A minibinder against the archaeal UPF0215 protein J4415_03865

The surface covered on the archaeal UPF0215 protein J4415_03865 was a largely hydrophobic patch where strands met a helix, with charged side chains at its rim. A 64-residue minibinder lay across it, mainly through its second and third helices. All structures and binding effects described here came from computation, and experiments might show something different.

Target sequence: MQNVLLKPNFRVLAIDDGSFRPGQKQKIPLVGVIYRIDGRIEGILSQKISVDALDSTEKIIEMLSDGKFLQQVSFILLQGINFAGFNIADVKRLNSVLKKPIIIVFRKFPDMDEIRNALRKFPDREKRLALIRNAGKIRKINSIHFQFIGTDEPTAREVIKKTLMHSFLPEPIRIAHLVASGMTLGQSTRP

Starting binder: SAEEARTERARGVVRRLVERALARARAEGDKQAEKIILQFRPNSEKMNYEQLKNLEEVLRYMLA

A model of the two together, with the target as the first chain:
């Protein structure tokens, strides 16, 4: 067994997107929060993505392109891989390009029949289904479901435990959501 | 009303925290944080009570 030593104040990057309406044409924020496990925010980053597009992967890579924050980060935490509707991240590509382990958390086990049905409207639905499948097997810790790429299950469990506070989601994911909400007010309105 | 007064107190707190977080980001040369905090400043004037409390929490994290 490879012993992955977690430093006392290791850092995670949590990524979440802002609110949007179905079919919205205006791009929405994609927010990254650099979080030290003792509760300190050490950086916030942003990009913009399109609802139901496939640009989230490249925008996450672009978010970290200068390398300054990436060097600080031990793990990347995602709330699922579906951003802005069905803007599905390629988590294997994220891991291979960024050279960082990916941990994916979500509350509800996905209903694959509902997902396939919702994807029928996309000409590239088989590509989107493959991206979902590539996130791997789903594990459970308490009421949280999770997947991991580029690390092992004991390490992923420990990272999740160290980032949970008093909720069902890691605290830095919750913070990323609140930042994105503060940037958007929850909607896009034009006269 | 009591609800309007509560919201305006929360907005006052957020205004102060925005300026503190902005000053810190500028002092540290953190251009990414500065850009995001500058968006909070006008948005806070349009927020309801719950949105203000959420933003307050973010700002306190950034300042902690």
């Amino acid at each position: 067994m490879q012993n992955v030593l977690l430093k006392p104040n290791f850092r995670v990057l949590a990524i979440d997107d802002g609110s949007f309406r179905p079919g919205q044409k205006q791009k929405i924020p994609l927010v990254g929060v650099i979080y030290r496990i003792d509760g300190r925010i050490e950086g916030i980053l942003s990009q913009k993505i399109s609802v139901d597009a496939l640009d989230s992967t490249e925008k996450i890579i672009e978010m970290l392109s200068d390398g300054k924050f990436l060097q600080q980060v031990s793990f990347i935490l995602l709330q699922g891989i579906n951003f802005a509707g069905f803007n599905i991240a390629d988590v294997k590509r994220l891991n291979s390009v960024l050279k960082k382990p990916i941990i994916i958390v979500f509350r509800k086990f996905p209903d694959m029949d509902e997902i396939r049905n919702a994807l029928r409207k996309f000409p590239d639905r088989e590509k989107r289904l493959a991206l979902i499948r590539n996130a791997g097997k789903i594990r459970k810790i308490n009421s949280i479901h999770f997947q991991f790429i580029g690390t092992d299950e004991p390490t992923a469990r420990e990272v999740i435990k160290k980032t949970l506070m008093h909720s069902f989601l890691p605290e830095p994911i919750r913070i990323a959501h609140l930042v994105a909400s503060g940037m958007t007010l929850g909607q896009s309105t034009r006269p | 009303s009591a609800e309007e007064a509560r919201t305006e107190r929360a907005r006052g707190v957020v205004r102060r925290l925005v300026e503190r977080a902005l000053a810190r980001a500028r002092a540290e040369g953190d251009k990414q944080a500065e850009k995001i905090i500058l968006q909070f400043r006008p948005n806070s004037e349009k927020m309801n009570y719950e949105q203000l409390k959420n933003l307050e929490e973010v700002l306190r994290y950034m300042l902690a």

Each variant was built on, and compared with, the best design so far, called the template.

The first substitution, F40Q, replaced a phenylalanine in the binder's second helix that rested on target G182. The variant ranked far lower. The binder shifted, with Q40 touching target I41 and hydrogen-bonding to the backbone of target G39, while binder N43 and M47 lost contacts. The aromatic ring had probably helped to position the helix.

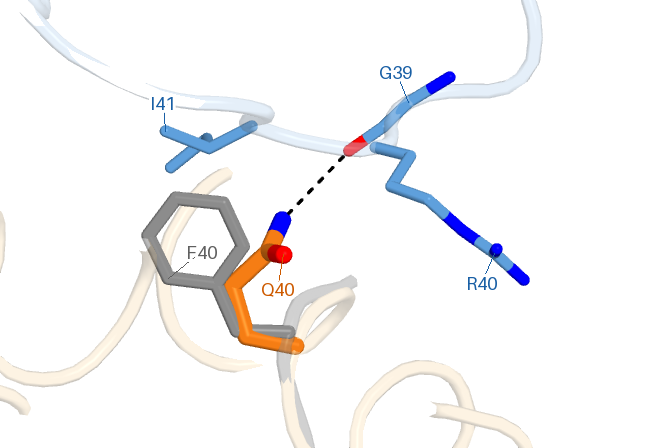
F40Q near target G39, R40 and I41, with the old binder laid onto the new pose, the old side chain gray, the new one orange and target residues blue. These views use one predicted model apiece and draw its polar contacts as dashes; some don't hold up in repeat predictions, and the text doesn't count them.

Q39Y changed the neighboring glutamine, which only grazed target M183. It was predicted to be strongly deleterious. No reliable binding arrangement emerged, so the cause remained unclear.

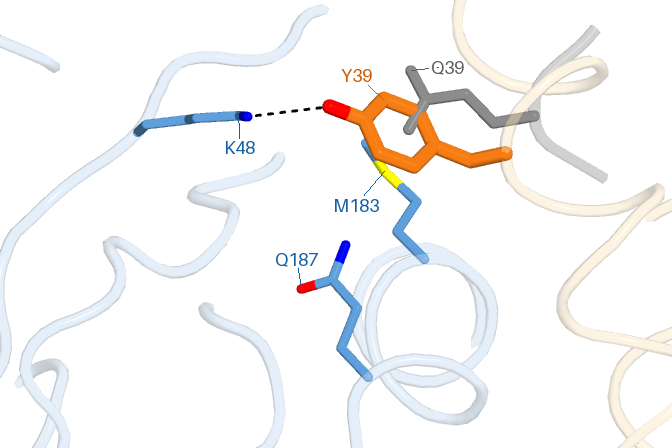
Q39Y with target K48, M183 and Q187.

Binder I36 lay against target I44, L45, S46 and M183, and I36L exchanged it for its isomer. This ranked far below the template. Leucine kept target I44 and M183 and reached V179, but left L45 and S46, suggesting that isoleucine's branching suited the strand better.

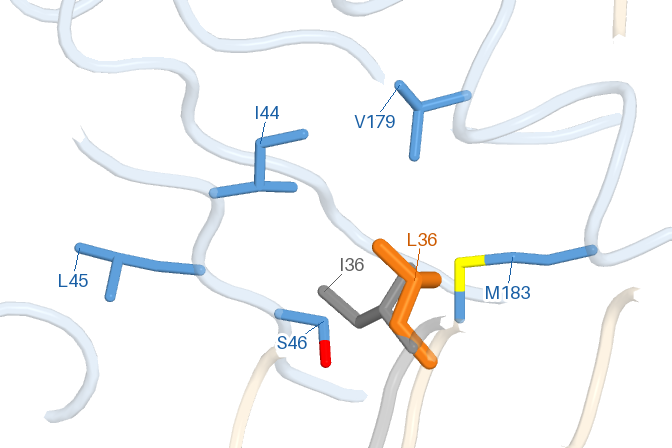
I36L with target I44, L45, S46, V179 and M183.

F40W enlarged the ring that sat on target G182. The variant ranked far higher and became the template. Tryptophan covered target I44, V179, G182 and M183 and hydrogen-bonded to the V179 backbone, while binder K35 gained a hydrogen bond to target S46. Glycine leaves a hollow on a helix, which the indole probably filled while offering an NH group that phenylalanine lacks.

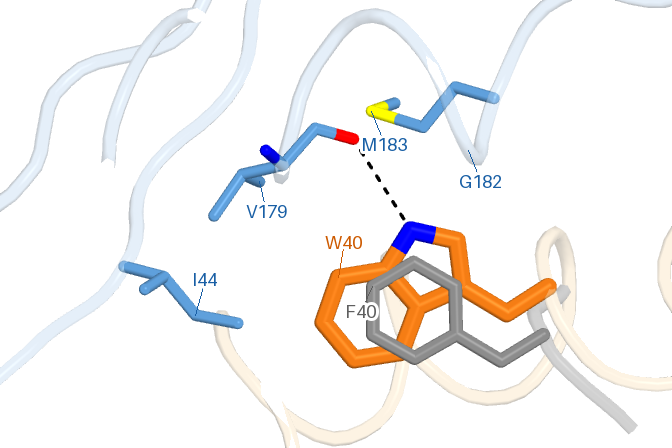
F40W with target I44, V179, G182 and M183.

I36W placed another tryptophan where isoleucine bridged the target strand and M183. The predicted effect was severely deleterious. The binder could not be placed with confidence, perhaps because the ring was too large for this site.

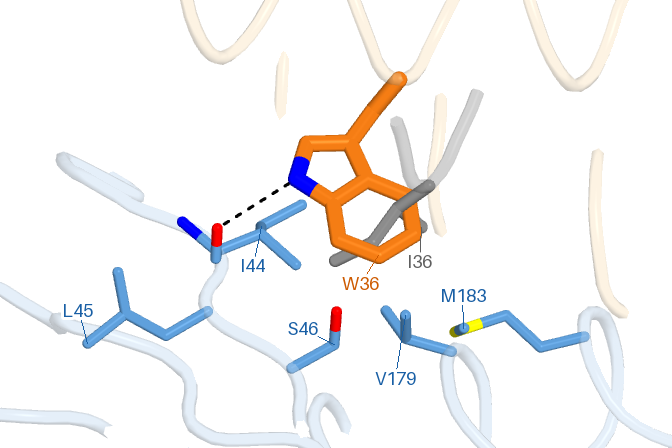
I36W among target I44, L45, S46, V179 and M183.

Q32R and Y61S came together. Binder Q32 had touched target L45, and Y61, in the third helix, had contacted target Y35, I41 and I175 and hydrogen-bonded to E171. The pair ranked much lower. R32 added a salt bridge to target D66 and a bond to the M63 backbone, while S61 bonded to the target G39 backbone but kept only I41 of the tyrosine's partners. Lost packing was a plausible cause, although neither substitution was tested alone.

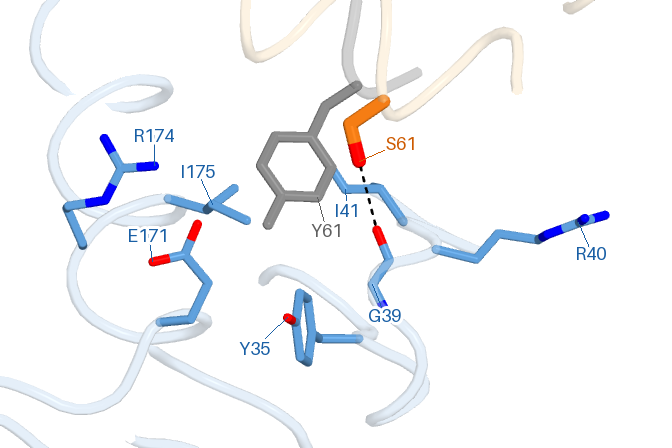
Y61S with target Y35, G39, I41, E171 and I175.

I36L, at the contact with the target strand, was next combined with Q39N, which shortened the glutamine skirting target M183. The ranking fell steeply. No dependable pose was found; the earlier result made leucine a suspect, without clearing asparagine.

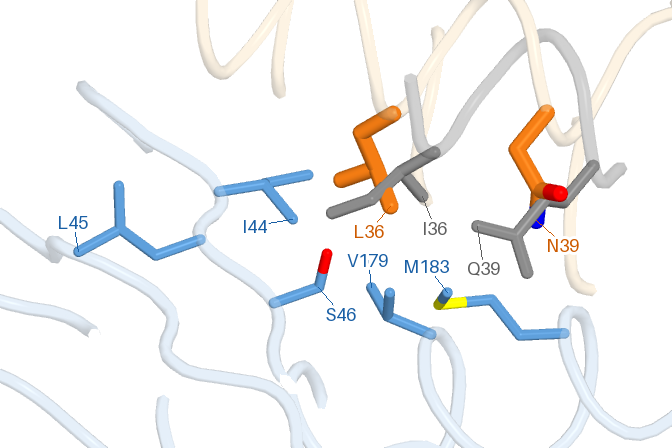
I36L and Q39N with target I44, L45, S46, V179 and M183.

A5E altered a first-helix alanine that had no lasting contact with the target. It was predicted to be neutral and was not kept. Glutamate found no partner either, presumably lying too far from the interface.

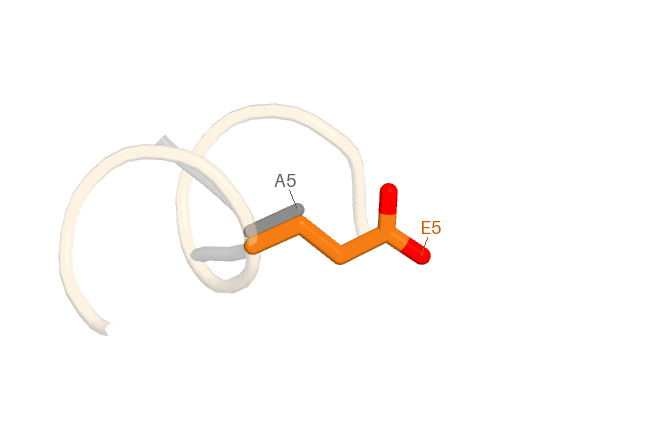
A5E, with no target residue near enough to draw.

N43L and E50L made two polar positions hydrophobic. Binder N43 had hydrogen-bonded to the backbone of target G182 and M183 and touched L185, whereas binder E50 had no consistent target partner. Together they ranked far lower, and the binding mode became uncertain. Leucine's side chain cannot make those hydrogen bonds, a likely cost, though E50L may have contributed.

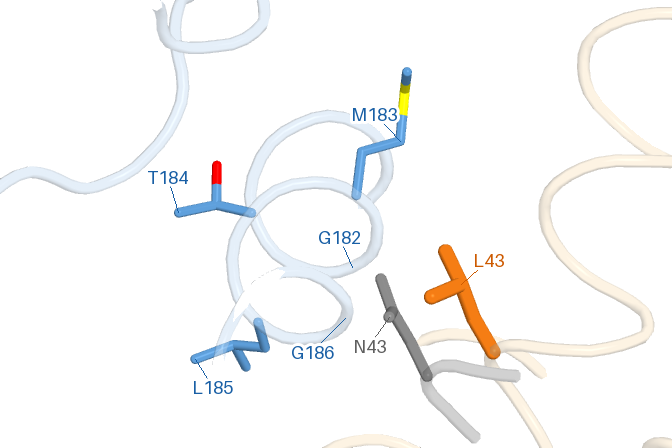
N43L beside target G182, M183 and L185.

N54Y replaced an asparagine lying on target L178, and the accompanying Y61F removed the hydroxyl from the tyrosine bonded to target E171. The combination was predicted to be highly deleterious. Without a trustworthy pose, crowding at binder position 54 could not be distinguished from a lost polar contact at 61.

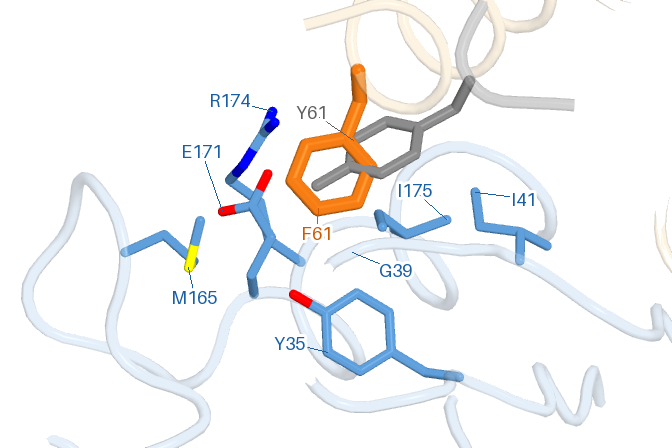
Y61F with target Y35, I41, E171 and I175.

M62L exchanged a third-helix methionine that touched target I44. It ranked higher and was carried into the template. Leucine touched the same residue, so the contacts did not explain the gain.

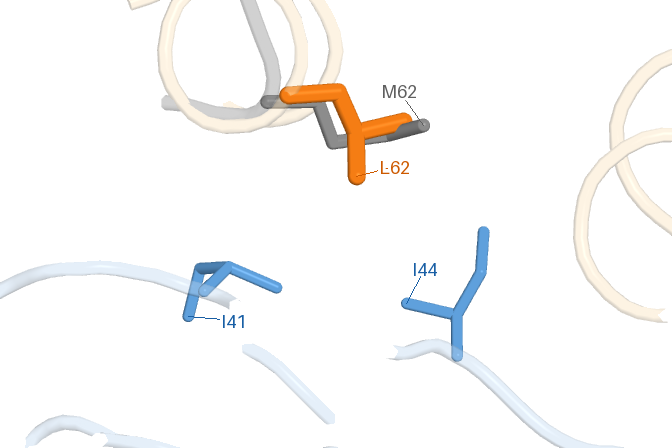
M62L beside target I41 and I44.

Binder A33 also met target I44, and A33L enlarged it. A much lower ranking followed. Leucine still reached target I44, but binder I36 lost target L45, as though the extra bulk had propped the helix away from the strand.

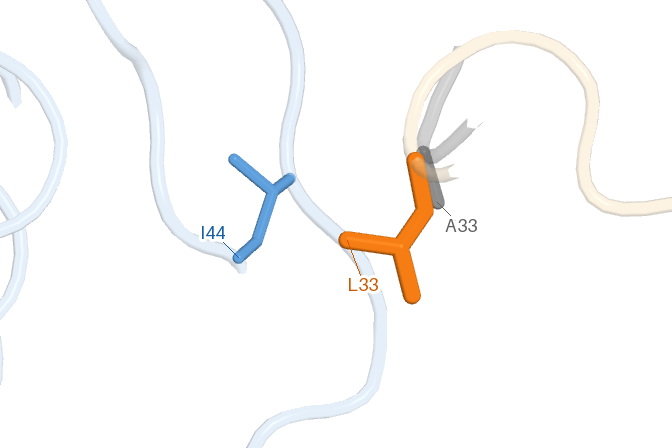
A33L beside target I44.

K35Y and Y61R were introduced together. In this template binder K35 only brushed target S46, while Y61 lay against target I41 and I175 and hydrogen-bonded to E171. The pair was predicted to be beneficial, and both entered the template. The binder's new Y35 rested on target M183. R61 retained target I41 and I175, formed a salt bridge with E171, and hydrogen-bonded to the target's own Y35 and its backbone at G39 and I41. Elsewhere, binder Q32 gained bonds to the target backbone at S46 and M63, and target V179 traded contact with binder V58 for I36. Arginine's long stem and charged tip probably suited this mixed site despite nearby target R174, but the credit could not be divided between the substitutions.

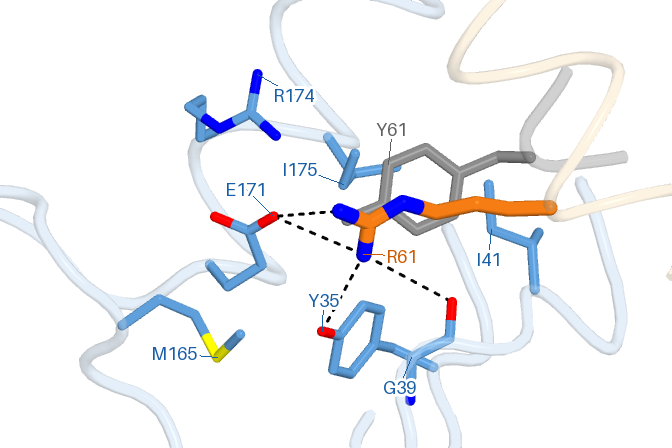
Y61R with target Y35, G39, I41, E171, R174 and I175.

V58F put a ring in place of the valine against target L178. The variant ranked far lower. Phenylalanine reached target I41, I44, I175 and V179, but binder W40 lost target I44, binder I36 lost target V179, and binder Q32 lost its bond to target M63. The ring seemed to compete for surface that the second helix already used.

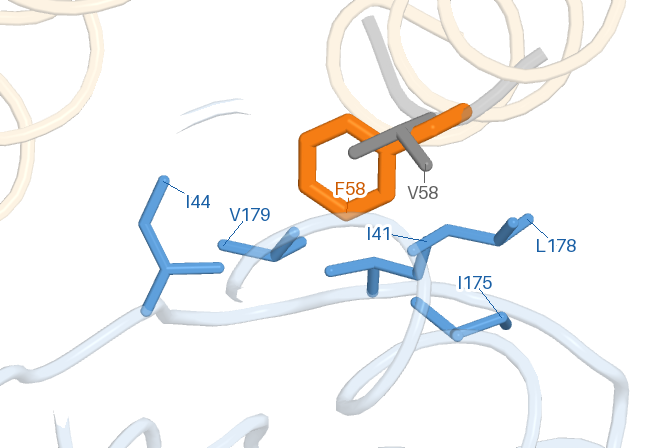
V58F among target I41, I44, I175, L178 and V179.

L62M restored methionine where leucine now touched target I41. The ranking hardly moved, and leucine stayed. Methionine contacted target I41 and I44, while binder Y35 and I36 each lost a contact. Leucine's earlier advantage apparently depended on its surroundings.

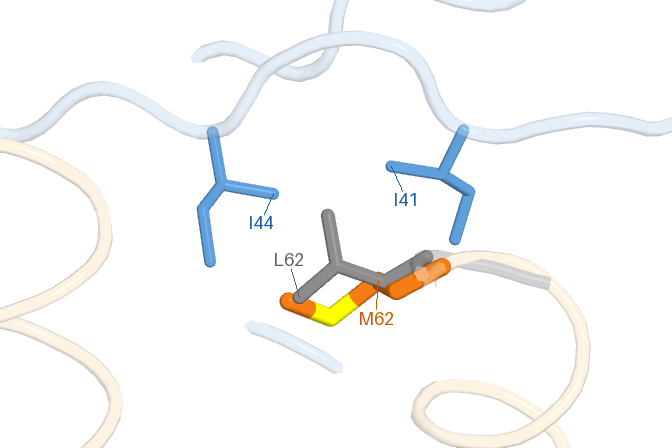
L62M beside target I41 and I44.

R61G removed the side chain that paired with target E171 and lay over I41 and I175. It was predicted to be strongly deleterious. Glycine scarcely reached target I41, and binder Q32 and I36 also lost contacts. The emptied site probably accounted for this, perhaps along with glycine's tendency to fray helices.

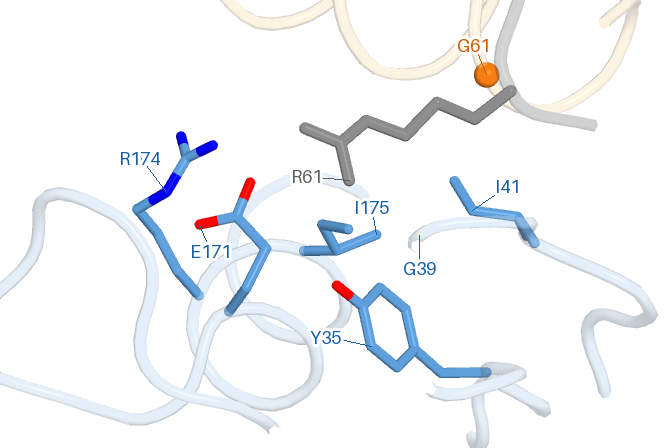
R61G with target Y35, G39, I41, E171, R174 and I175.

The best design overall carried K35Y, F40W, Y61R and M62L. It ranked far higher than the start and had a confidently predicted interface.

Final binder: SAEEARTERARGVVRRLVERALARARAEGDKQAEYIILQWRPNSEKMNYEQLKNLEEVLRRLLA

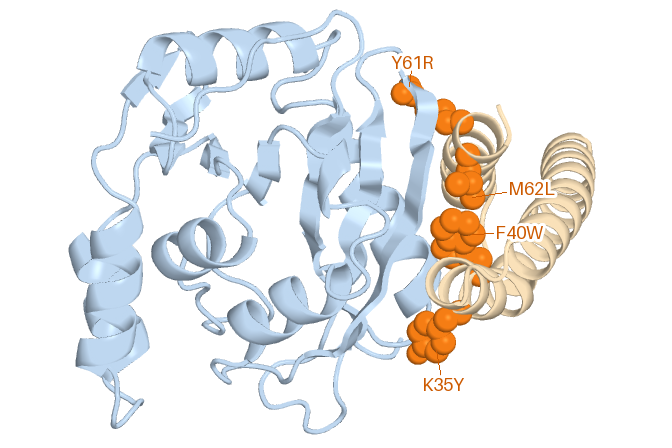
The final complex, with the target pale blue, the binder pale orange and side chains that differ from the start as orange spheres.

The predictions favored a binder with tryptophan at position 40, spanning target I44, V179, G182 and M183, and isoleucine at 36 along the target strand. At binder position 61 they favored a long side chain able both to pack and to bond with target E171, best seen as arginine accompanied by tyrosine at 35. Asparagine at 43 supplied hydrogen bonds to the target backbone, and 62 accepted leucine or methionine. They disfavored extra bulk at binder positions 33, 39 and 58, leucine or tryptophan at 36, glutamine at 40, small residues at 61, and paired substitutions that stripped the polar group from 43 or 61.